Designing a minibinder against a sigma factor domain

A glutamine stands out on the helical site studied here, a polar side chain among leucines, valine and methionine. It belongs to the target, an RNA polymerase sigma factor 70 region 4 type 2 domain-containing protein from Alphaproteobacteria. Every structure and outcome below is a computed prediction, and none comes from an experiment.

Target sequence: MTESNGEILAKLDLLVRLQALSMVARFESSKDKIVFLGRAGMSPKDIADLLQTSSNHVNVTLSKARKTGKAARENDEQAKG

Starting binder sequence: SEEERRKFERKYEELSEDFEIIKELFNAAKREKDPEEKARQIKKLELLARLVIFNIEYLIKRAPPEIAEKLRKKLEEARKELEKIRAAQ

The two are predicted to dock like this:
């Protein structure tokens, strides 16, 4: 490998963002986007940055979804082509 | 439904390309000499691999049988790669 530490991290960060945006484009609800990304392992800060909202909003949304279990059902029901 | 099949085939091709990129970047990360930078790269690779796996699992439930079979094989490959990435931490 030839290199530059910043270059590889920048590529990885870009690929994570592009993959995440592509995946959530199928959802219309910001709640569903947040919950999907949280389940996939993104931190609340990264989700908030990606979706242009606050970490507080993301945290509240994830907390509510955990209590209702609603996000799991919506992922199973997202059959739009 | 033929149009729907072609959409899933294209998604499979895109995921396969993304997975090859993950493997290339993992090889590059393994060669990183700075331990702190290496750890940062591998942590991001783990997240990227998890996102790809999560997407594959989602698509398997919706894809036509032939494409779902290809996705299951890709899922096994991706899970093995994730194991290698986690072991490198």
């Amino acid at each position: 490998m030839t290199e530059s530490n910043g270059e590889i991290l920048a590529k990885l960060d870009l690929l994570v963002r592009l993959q995440a945006l592509s995946m959530v484009a199928r959802f219309e609800s910001s709640k569903d986007k947040i919950v999907f990304l949280g389940r996939a392992g993104m931190s609340p800060k990264d989700i908030a940055d990606l979706l242009q909202t606050s970490s507080n909003h993301v945290n509240v949304t994830l907390s509510k979804a955990r209590k209702t279990g609603k996000a799991a059902r919506e992922n199973d029901e997202q059959a739009k082509g | 439904s033929e149009e729907e099949r072609r959409k899933f085939e294209r998604k499979y091709e895109e995921l396969s390309e993304d997975f090859e990129i993950i493997k290339e970047l993992f090889n590059a990360a393994k060669r990183e000499k700075d331990p702190e930078e290496k750890a940062r790269q591998i942590k991001k690779l783990e997240l990227l691999a998890r996102l790809v796996i999560f997407n594959i699992e989602y698509l398997i439930k919706r894809a036509p049988p032939e494409i779902a079979e290809k996705l299951r094989k890709k899922l096994e490959e991706a899970r093995k790669e994730l194991e290698k990435i986690r072991a490198a931490q």

The binder has 89 residues and meets the target through its first two helices. Edits always refer to binder residues. Each mutant is made from, and compared with, the best design so far, called the template.

1. Problem: What follows from Ile21Met and Glu37Arg? Binder Ile21, in helix 1, grazes target Leu15, while Glu37, in helix 2, rests on target Asn5 and Leu9. Solution: Predicted affinity is about the same, so the template stays. The methionine settles against target Leu15 and the arginine keeps only Asn5, so gain and loss may cancel.

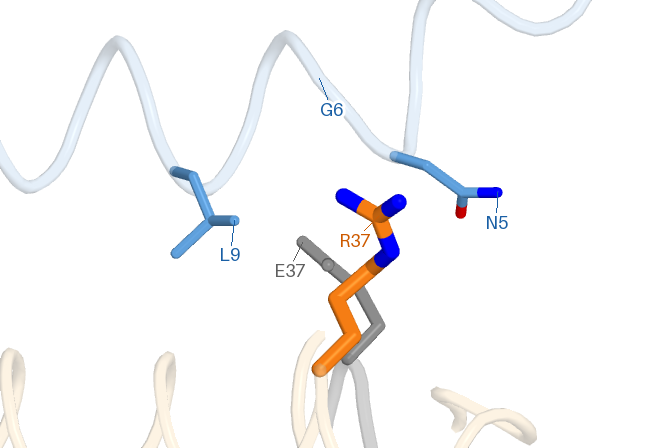
Glu37Arg beside target Asn5, Gly6 and Leu9, with the old side chain gray, the new one orange and target residues blue. These views use one predicted model apiece and draw its polar contacts as dashes; some don't hold up in repeat predictions, and the text doesn't count them.

2. Problem: How does the binder take Leu15Lys, Ala28Gly, Arg50Tyr and Lys61Ile? The first three sites lightly touch target Gln19, Ile8 and the Ala40–Gly41 pair, respectively; Lys61 has no lasting partner. Solution: The predicted effect is strongly negative, and no reliable binding arrangement emerges. Such faint contacts do not explain it, though glycine or the new charge might unsettle helix 1.

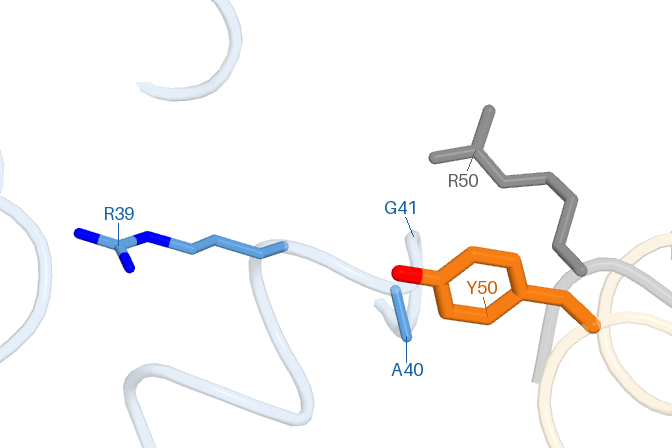
Arg50Tyr beside target Arg39, Ala40 and Gly41.

3. Problem: What about Asp18Asn, Arg31Leu, Glu37Asp and Phe54Asn? Binder Asp18 hydrogen-bonds to target Gln19, Arg31 brushes target Met1, Glu37 meets target Asn5 and Leu9, and Phe54 covers target Phe36, Arg39 and Ala40. Solution: This mutant is expected to be a weaker binder. The aspartate at 37 gains a hydrogen bond to target Asn5, but position 18 loses its bond and the asparagine at 54 hardly reaches the hydrophobic patch. Either loss could matter.

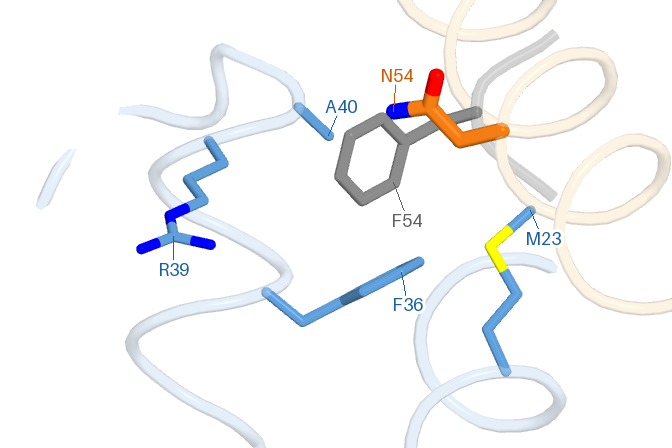
Phe54Asn beside target Met23, Phe36, Arg39 and Ala40.

4. Problem: Leu25Phe and Ala28Tyr put rings on helix 1, where the leucine lies against target Leu12 and the alanine skims target Ile8. What happens? Solution: Predicted binding is essentially unchanged. Both rings reach target Ile8, and the phenylalanine also meets Lys11 and Leu12, but binder Val52 leaves target Gln19. There seems to be room here, with little reward for filling it.

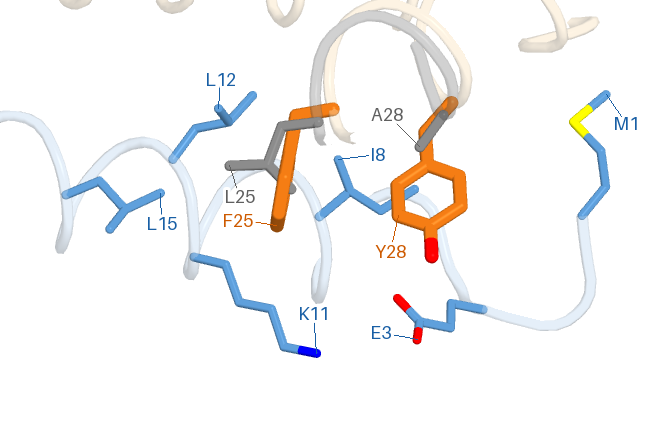
Leu25Phe and Ala28Tyr beside target Ile8, Lys11, Leu12 and Leu15.

5. Problem: What comes of Leu25Gly, Gln41Arg, Leu45Ile and Arg50Phe? The first three sites surround target Leu12, with Gln41 also on target Ile8 and Leu9; Arg50 grazes target Ala40 and Gly41. Solution: The modelled interface deteriorates sharply, leaving no dependable pose. Removing a side chain and adding a charge around one leucine plausibly spoils its hydrophobic cover.

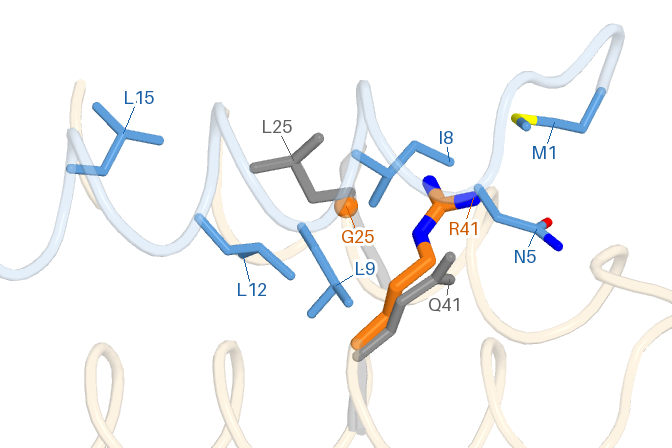
Gln41Arg and Leu25Gly, laid onto the template's pose, near target Ile8, Leu9 and Leu12.

6. Problem: How do Ala28Lys, Gln41Met, Leu48Val and Arg50Lys fare? Binder Ala28 skims target Ile8, Gln41 lies over target Ile8, Leu9 and Leu12, Leu48 meets target Leu15 and Val16, and Arg50 brushes target Ala40 and Gly41. Solution: Predicted affinity is higher, and all four edits enter the template. The methionine covers target Asn5, Ile8 and Leu9, the valine keeps the leucine's partners, and Lys28 reaches target Ile8, though near the like-charged Lys11. Binder Asn55 gains a hydrogen bond to the backbone of target Gln19. A greasier residue at 41 and a smaller one at 48 may seat the helix better, but no edit is isolated.

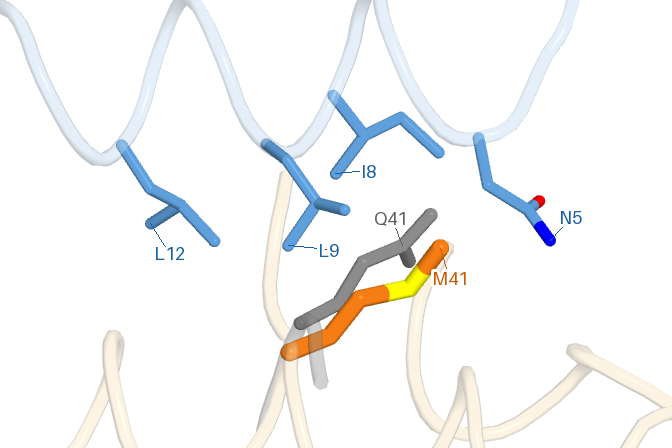
Gln41Met beside target Asn5, Ile8, Leu9 and Leu12.

7. Problem: What do Asn55Leu and Tyr58Glu do further along helix 2? Binder Asn55 hydrogen-bonds to the side chain and backbone of target Gln19 and touches Met23; Tyr58 leans on target Met23 and Arg26. Solution: The pair is predicted to impair binding severely, with no settled pose. Leucine's side chain cannot form hydrogen bonds and glutamate lacks the ring's broad surface, so either may be responsible.

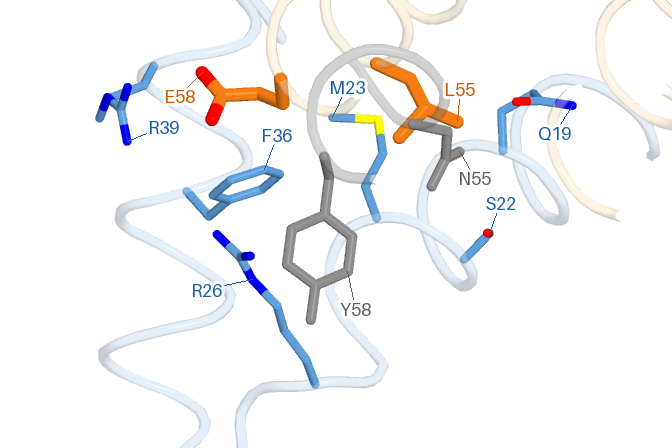
Asn55Leu and Tyr58Glu near target Gln19, Ser22, Met23 and Arg26.

8. Problem: And Glu32Leu with Asn55Ala? Binder Glu32, in the loop between the helices, hydrogen-bonds to target Asn5, as Asn55 does to target Gln19. Solution: Predicted affinity is far lower, and the binder's placement is uncertain. Neither new side chain is polar, so the mutant probably loses an anchor at each end of the site.

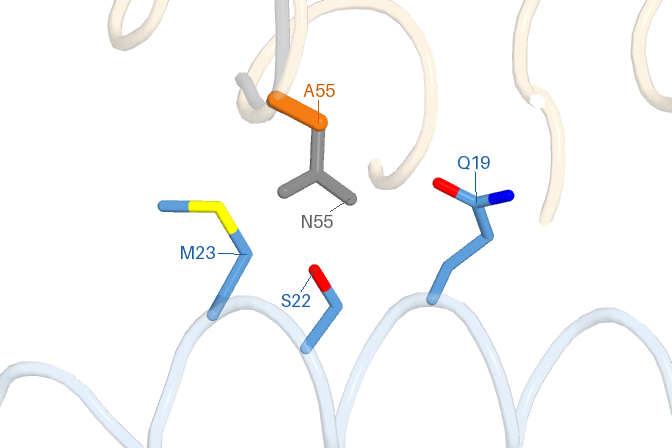
Asn55Ala, laid onto the template's pose, near target Gln19, Ser22 and Met23.

9. Problem: What results from Leu51Arg and Phe54Tyr? Binder Leu51 sits against target Val16 and Gln19, and Phe54 against target Phe36 and Ala40. Solution: A much weaker binder is expected, without a trustworthy pose. Burying arginine's charge beside a valine is a likely cost, although this pair alone cannot separate the edits.

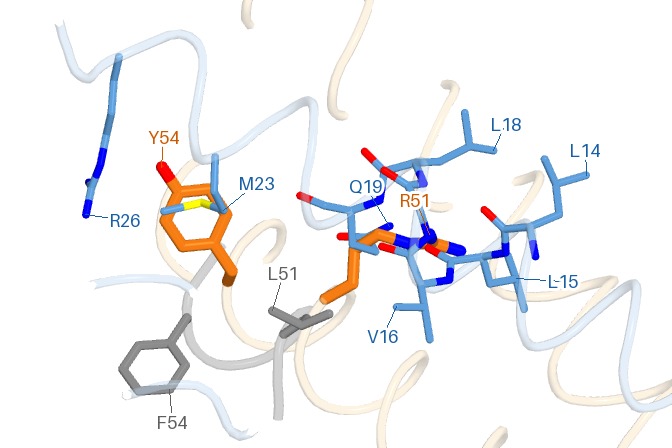
Leu51Arg and Phe54Tyr, laid onto the template's pose, near target Val16, Gln19 and Met23.

10. Problem: Where do Leu15Ser and Lys28Leu lead? Binder Leu15 only grazes target Gln19, while Lys28 lies on target Ile8, close to Lys11. Solution: The modelled interface deteriorates greatly. The serine has no steady partner, the new leucine scarcely reaches target Ile8, and binder Asn55 loses its bond to the target backbone. Binder Leu15 may support the helices more than its contacts suggest.

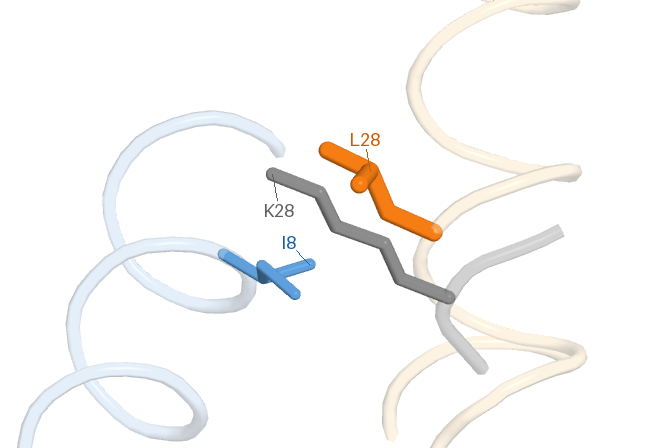
Lys28Leu beside target Ile8.

11. Problem: What is the effect of Asp18Arg, Met41Leu, Val48Ser and Lys50Arg? Binder Asp18 bonds to target Gln19, Met41 covers target Asn5, Ile8 and Leu9, Val48 meets target Leu15 and Val16, and Lys50 skims target Ala40 and Gly41. Solution: The predicted effect is heavily negative, and no credible pose remains. Reversing the charge at 18 and placing a polar serine against hydrophobic residues are both plausible causes.

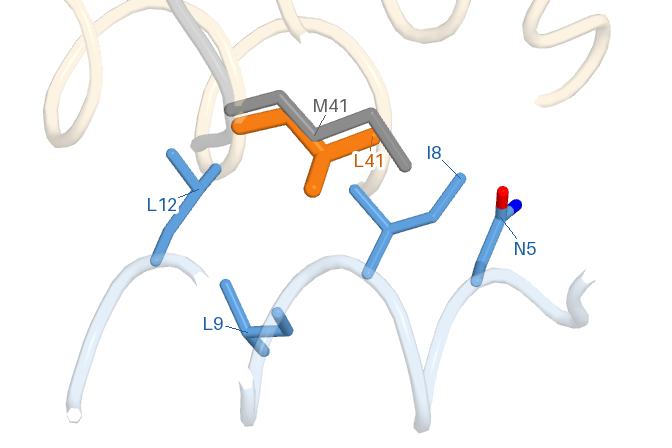
Met41Leu near target Asn5, Ile8, Leu9 and Leu12.

12. Problem: How about Leu15His, Ile22Phe, Lys44Met and Asn55Gly? The first two sites brush target Gln19 and Leu15, respectively. Binder Lys44 crosses target Leu9 and Leu12 and forms a salt bridge with Asp13, while Asn55 bonds to target Gln19. Solution: Predicted affinity is much lower, with no convincing pose. Methionine cannot keep the salt bridge, nor glycine the side-chain hydrogen bonds, and these losses may compound.

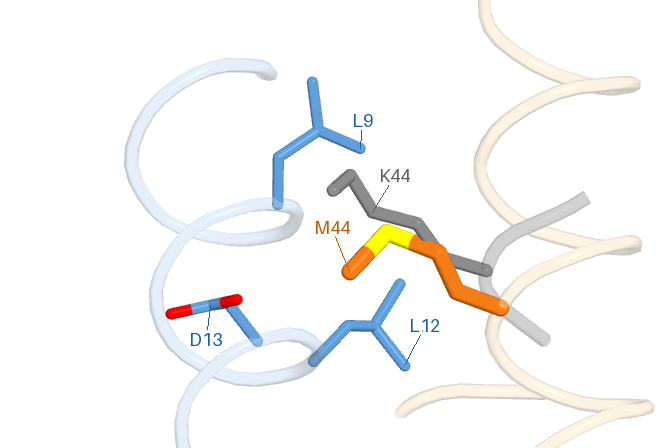
Lys44Met near target Leu9, Leu12 and Asp13.

13. Problem: What do Leu25Gly and Phe54Leu bring? Binder Leu25 rests on target Lys11 and Leu12, and Phe54 on target Phe36 and Ala40. Solution: They are predicted to impair binding. The glycine makes no steady contact, the new leucine keeps target Ala40 but not Phe36, and binder Asn55 loses its backbone bond. Both smaller residues probably leave hydrophobic surface uncovered.

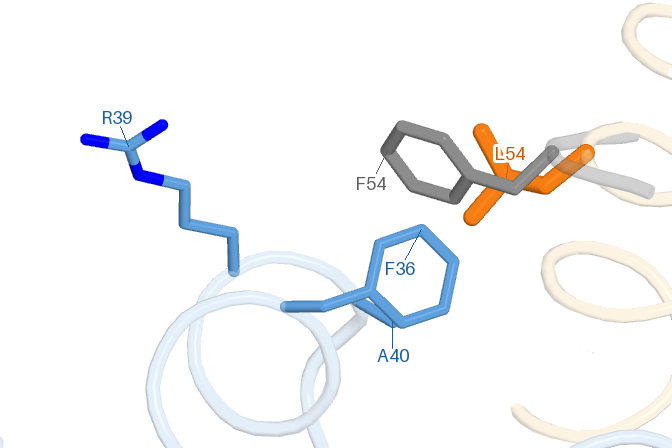
Phe54Leu beside target Phe36, Arg39 and Ala40.

14. Problem: What if Glu32Leu is paired with Asn55Thr? The original side chains hydrogen-bond to target Asn5 and Gln19, respectively. Solution: This mutant is expected to be a far weaker binder. The leucine merely skims target Asn5 and Ile8, and the threonine touches Met23 without bonding to Gln19. A hydroxyl seems a poor substitute for the longer amide, though the loop edit may share the blame.

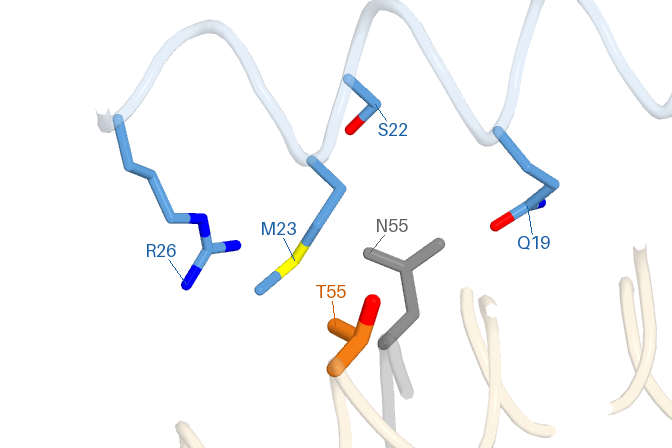
Asn55Thr beside target Gln19, Ser22, Met23 and Arg26.

15. Problem: How do Leu15His and Val48Trp play out? Binder Leu15 brushes target Gln19, and Val48 sits on target Leu15 and Val16. Solution: The predicted effect is strongly negative. The tryptophan adds target Leu12 to the valine's partners, but binder Asp18 and Ile21 leave target Leu15, and binder Leu25 leaves target Lys11. The large ring may wedge helix 1 away, although the histidine could contribute.

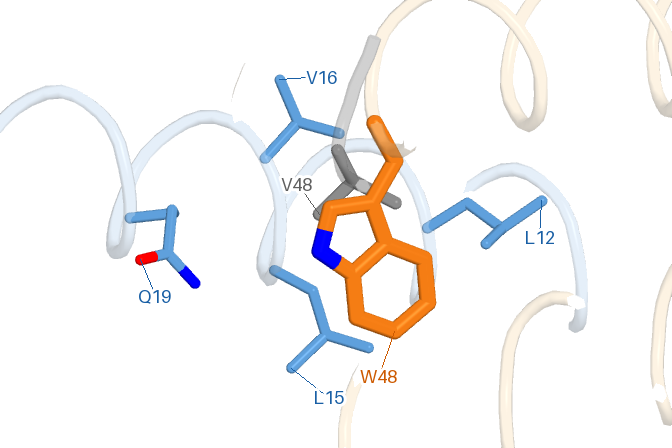
Val48Trp beside target Leu12, Leu15, Val16 and Gln19.

16. Problem: What follows from Lys28Phe, Lys50Met, Val52His and Asn55Leu? Binder Lys28 meets target Ile8, Lys50 grazes target Ala40 and Gly41, and Val52 and Asn55 both engage target Gln19. Solution: The modelled interface deteriorates badly, and no pose is reliable. Crowding the glutamine with histidine while removing its amide partner is a likely reason.

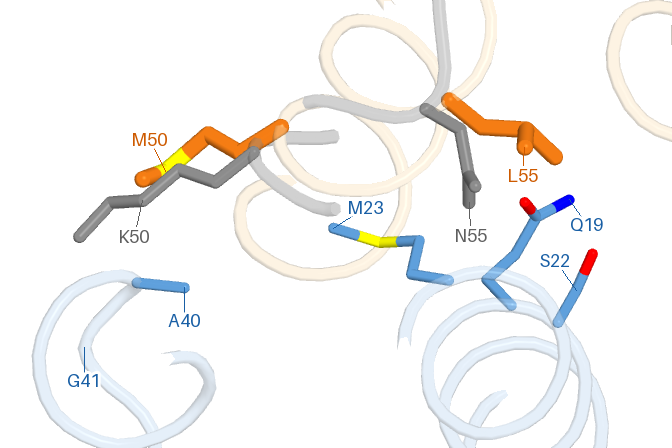
Asn55Leu and Lys50Met near target Gln19, Met23, Ala40 and Gly41.

17. Problem: What comes of Phe54Tyr with Lys61Pro? Binder Phe54 lies on target Phe36 and Ala40, while Lys61 has no lasting target contact. Solution: The pair is predicted to improve binding, and both edits are kept. The tyrosine retains both partners and adds target Met23, a plausible source of the gain. The proline stays clear of the target, though it could act by reshaping helix 2. Tyrosine's fit here points to Leu51Arg as the likelier problem in mutant 9.

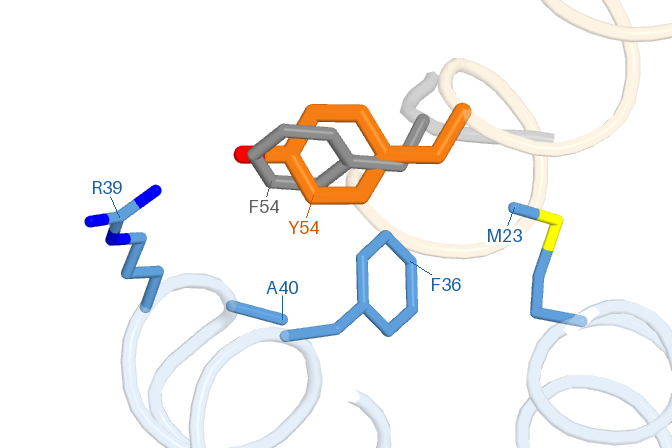
Phe54Tyr beside target Met23, Phe36, Arg39 and Ala40.

Mutant 17 is the best design overall, carrying Ala28Lys, Gln41Met, Leu48Val, Arg50Lys, Phe54Tyr and Lys61Pro. Its interface is modelled with confidence, and its predicted binding is far better than the starting design's.

Final sequence: SEEERRKFERKYEELSEDFEIIKELFNKAKREKDPEEKARMIKKLELVAKLVIYNIEYLIPRAPPEIAEKLRKKLEEARKELEKIRAAQ

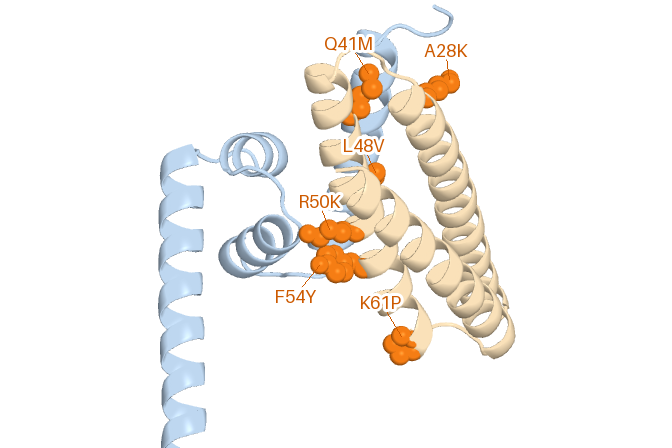
The final complex, with the target pale blue, the binder pale orange and side chains that differ from the start as orange spheres.

What does this target want? With the caution that edits always come in groups, the predictions favor hydrophobic cover for target Ile8, Leu9, Leu12, Leu15 and Val16, supplied by binder Leu25, Met41, Leu45, Val48 and Leu51. They favor an aromatic ring at binder position 54, against target Met23, Phe36 and Ala40.

The favored polar partners are binder Asp18 and Asn55 for target Gln19, binder Lys44 for target Asp13, and binder Glu32 for target Asn5. Every mutant that replaces Asn55 or binder Leu15 is predicted to bind far more weakly, so both are worth keeping. The predictions also argue against glycine at binder position 25, serine or tryptophan at 48, arginine at 51, and losing the ring at 54.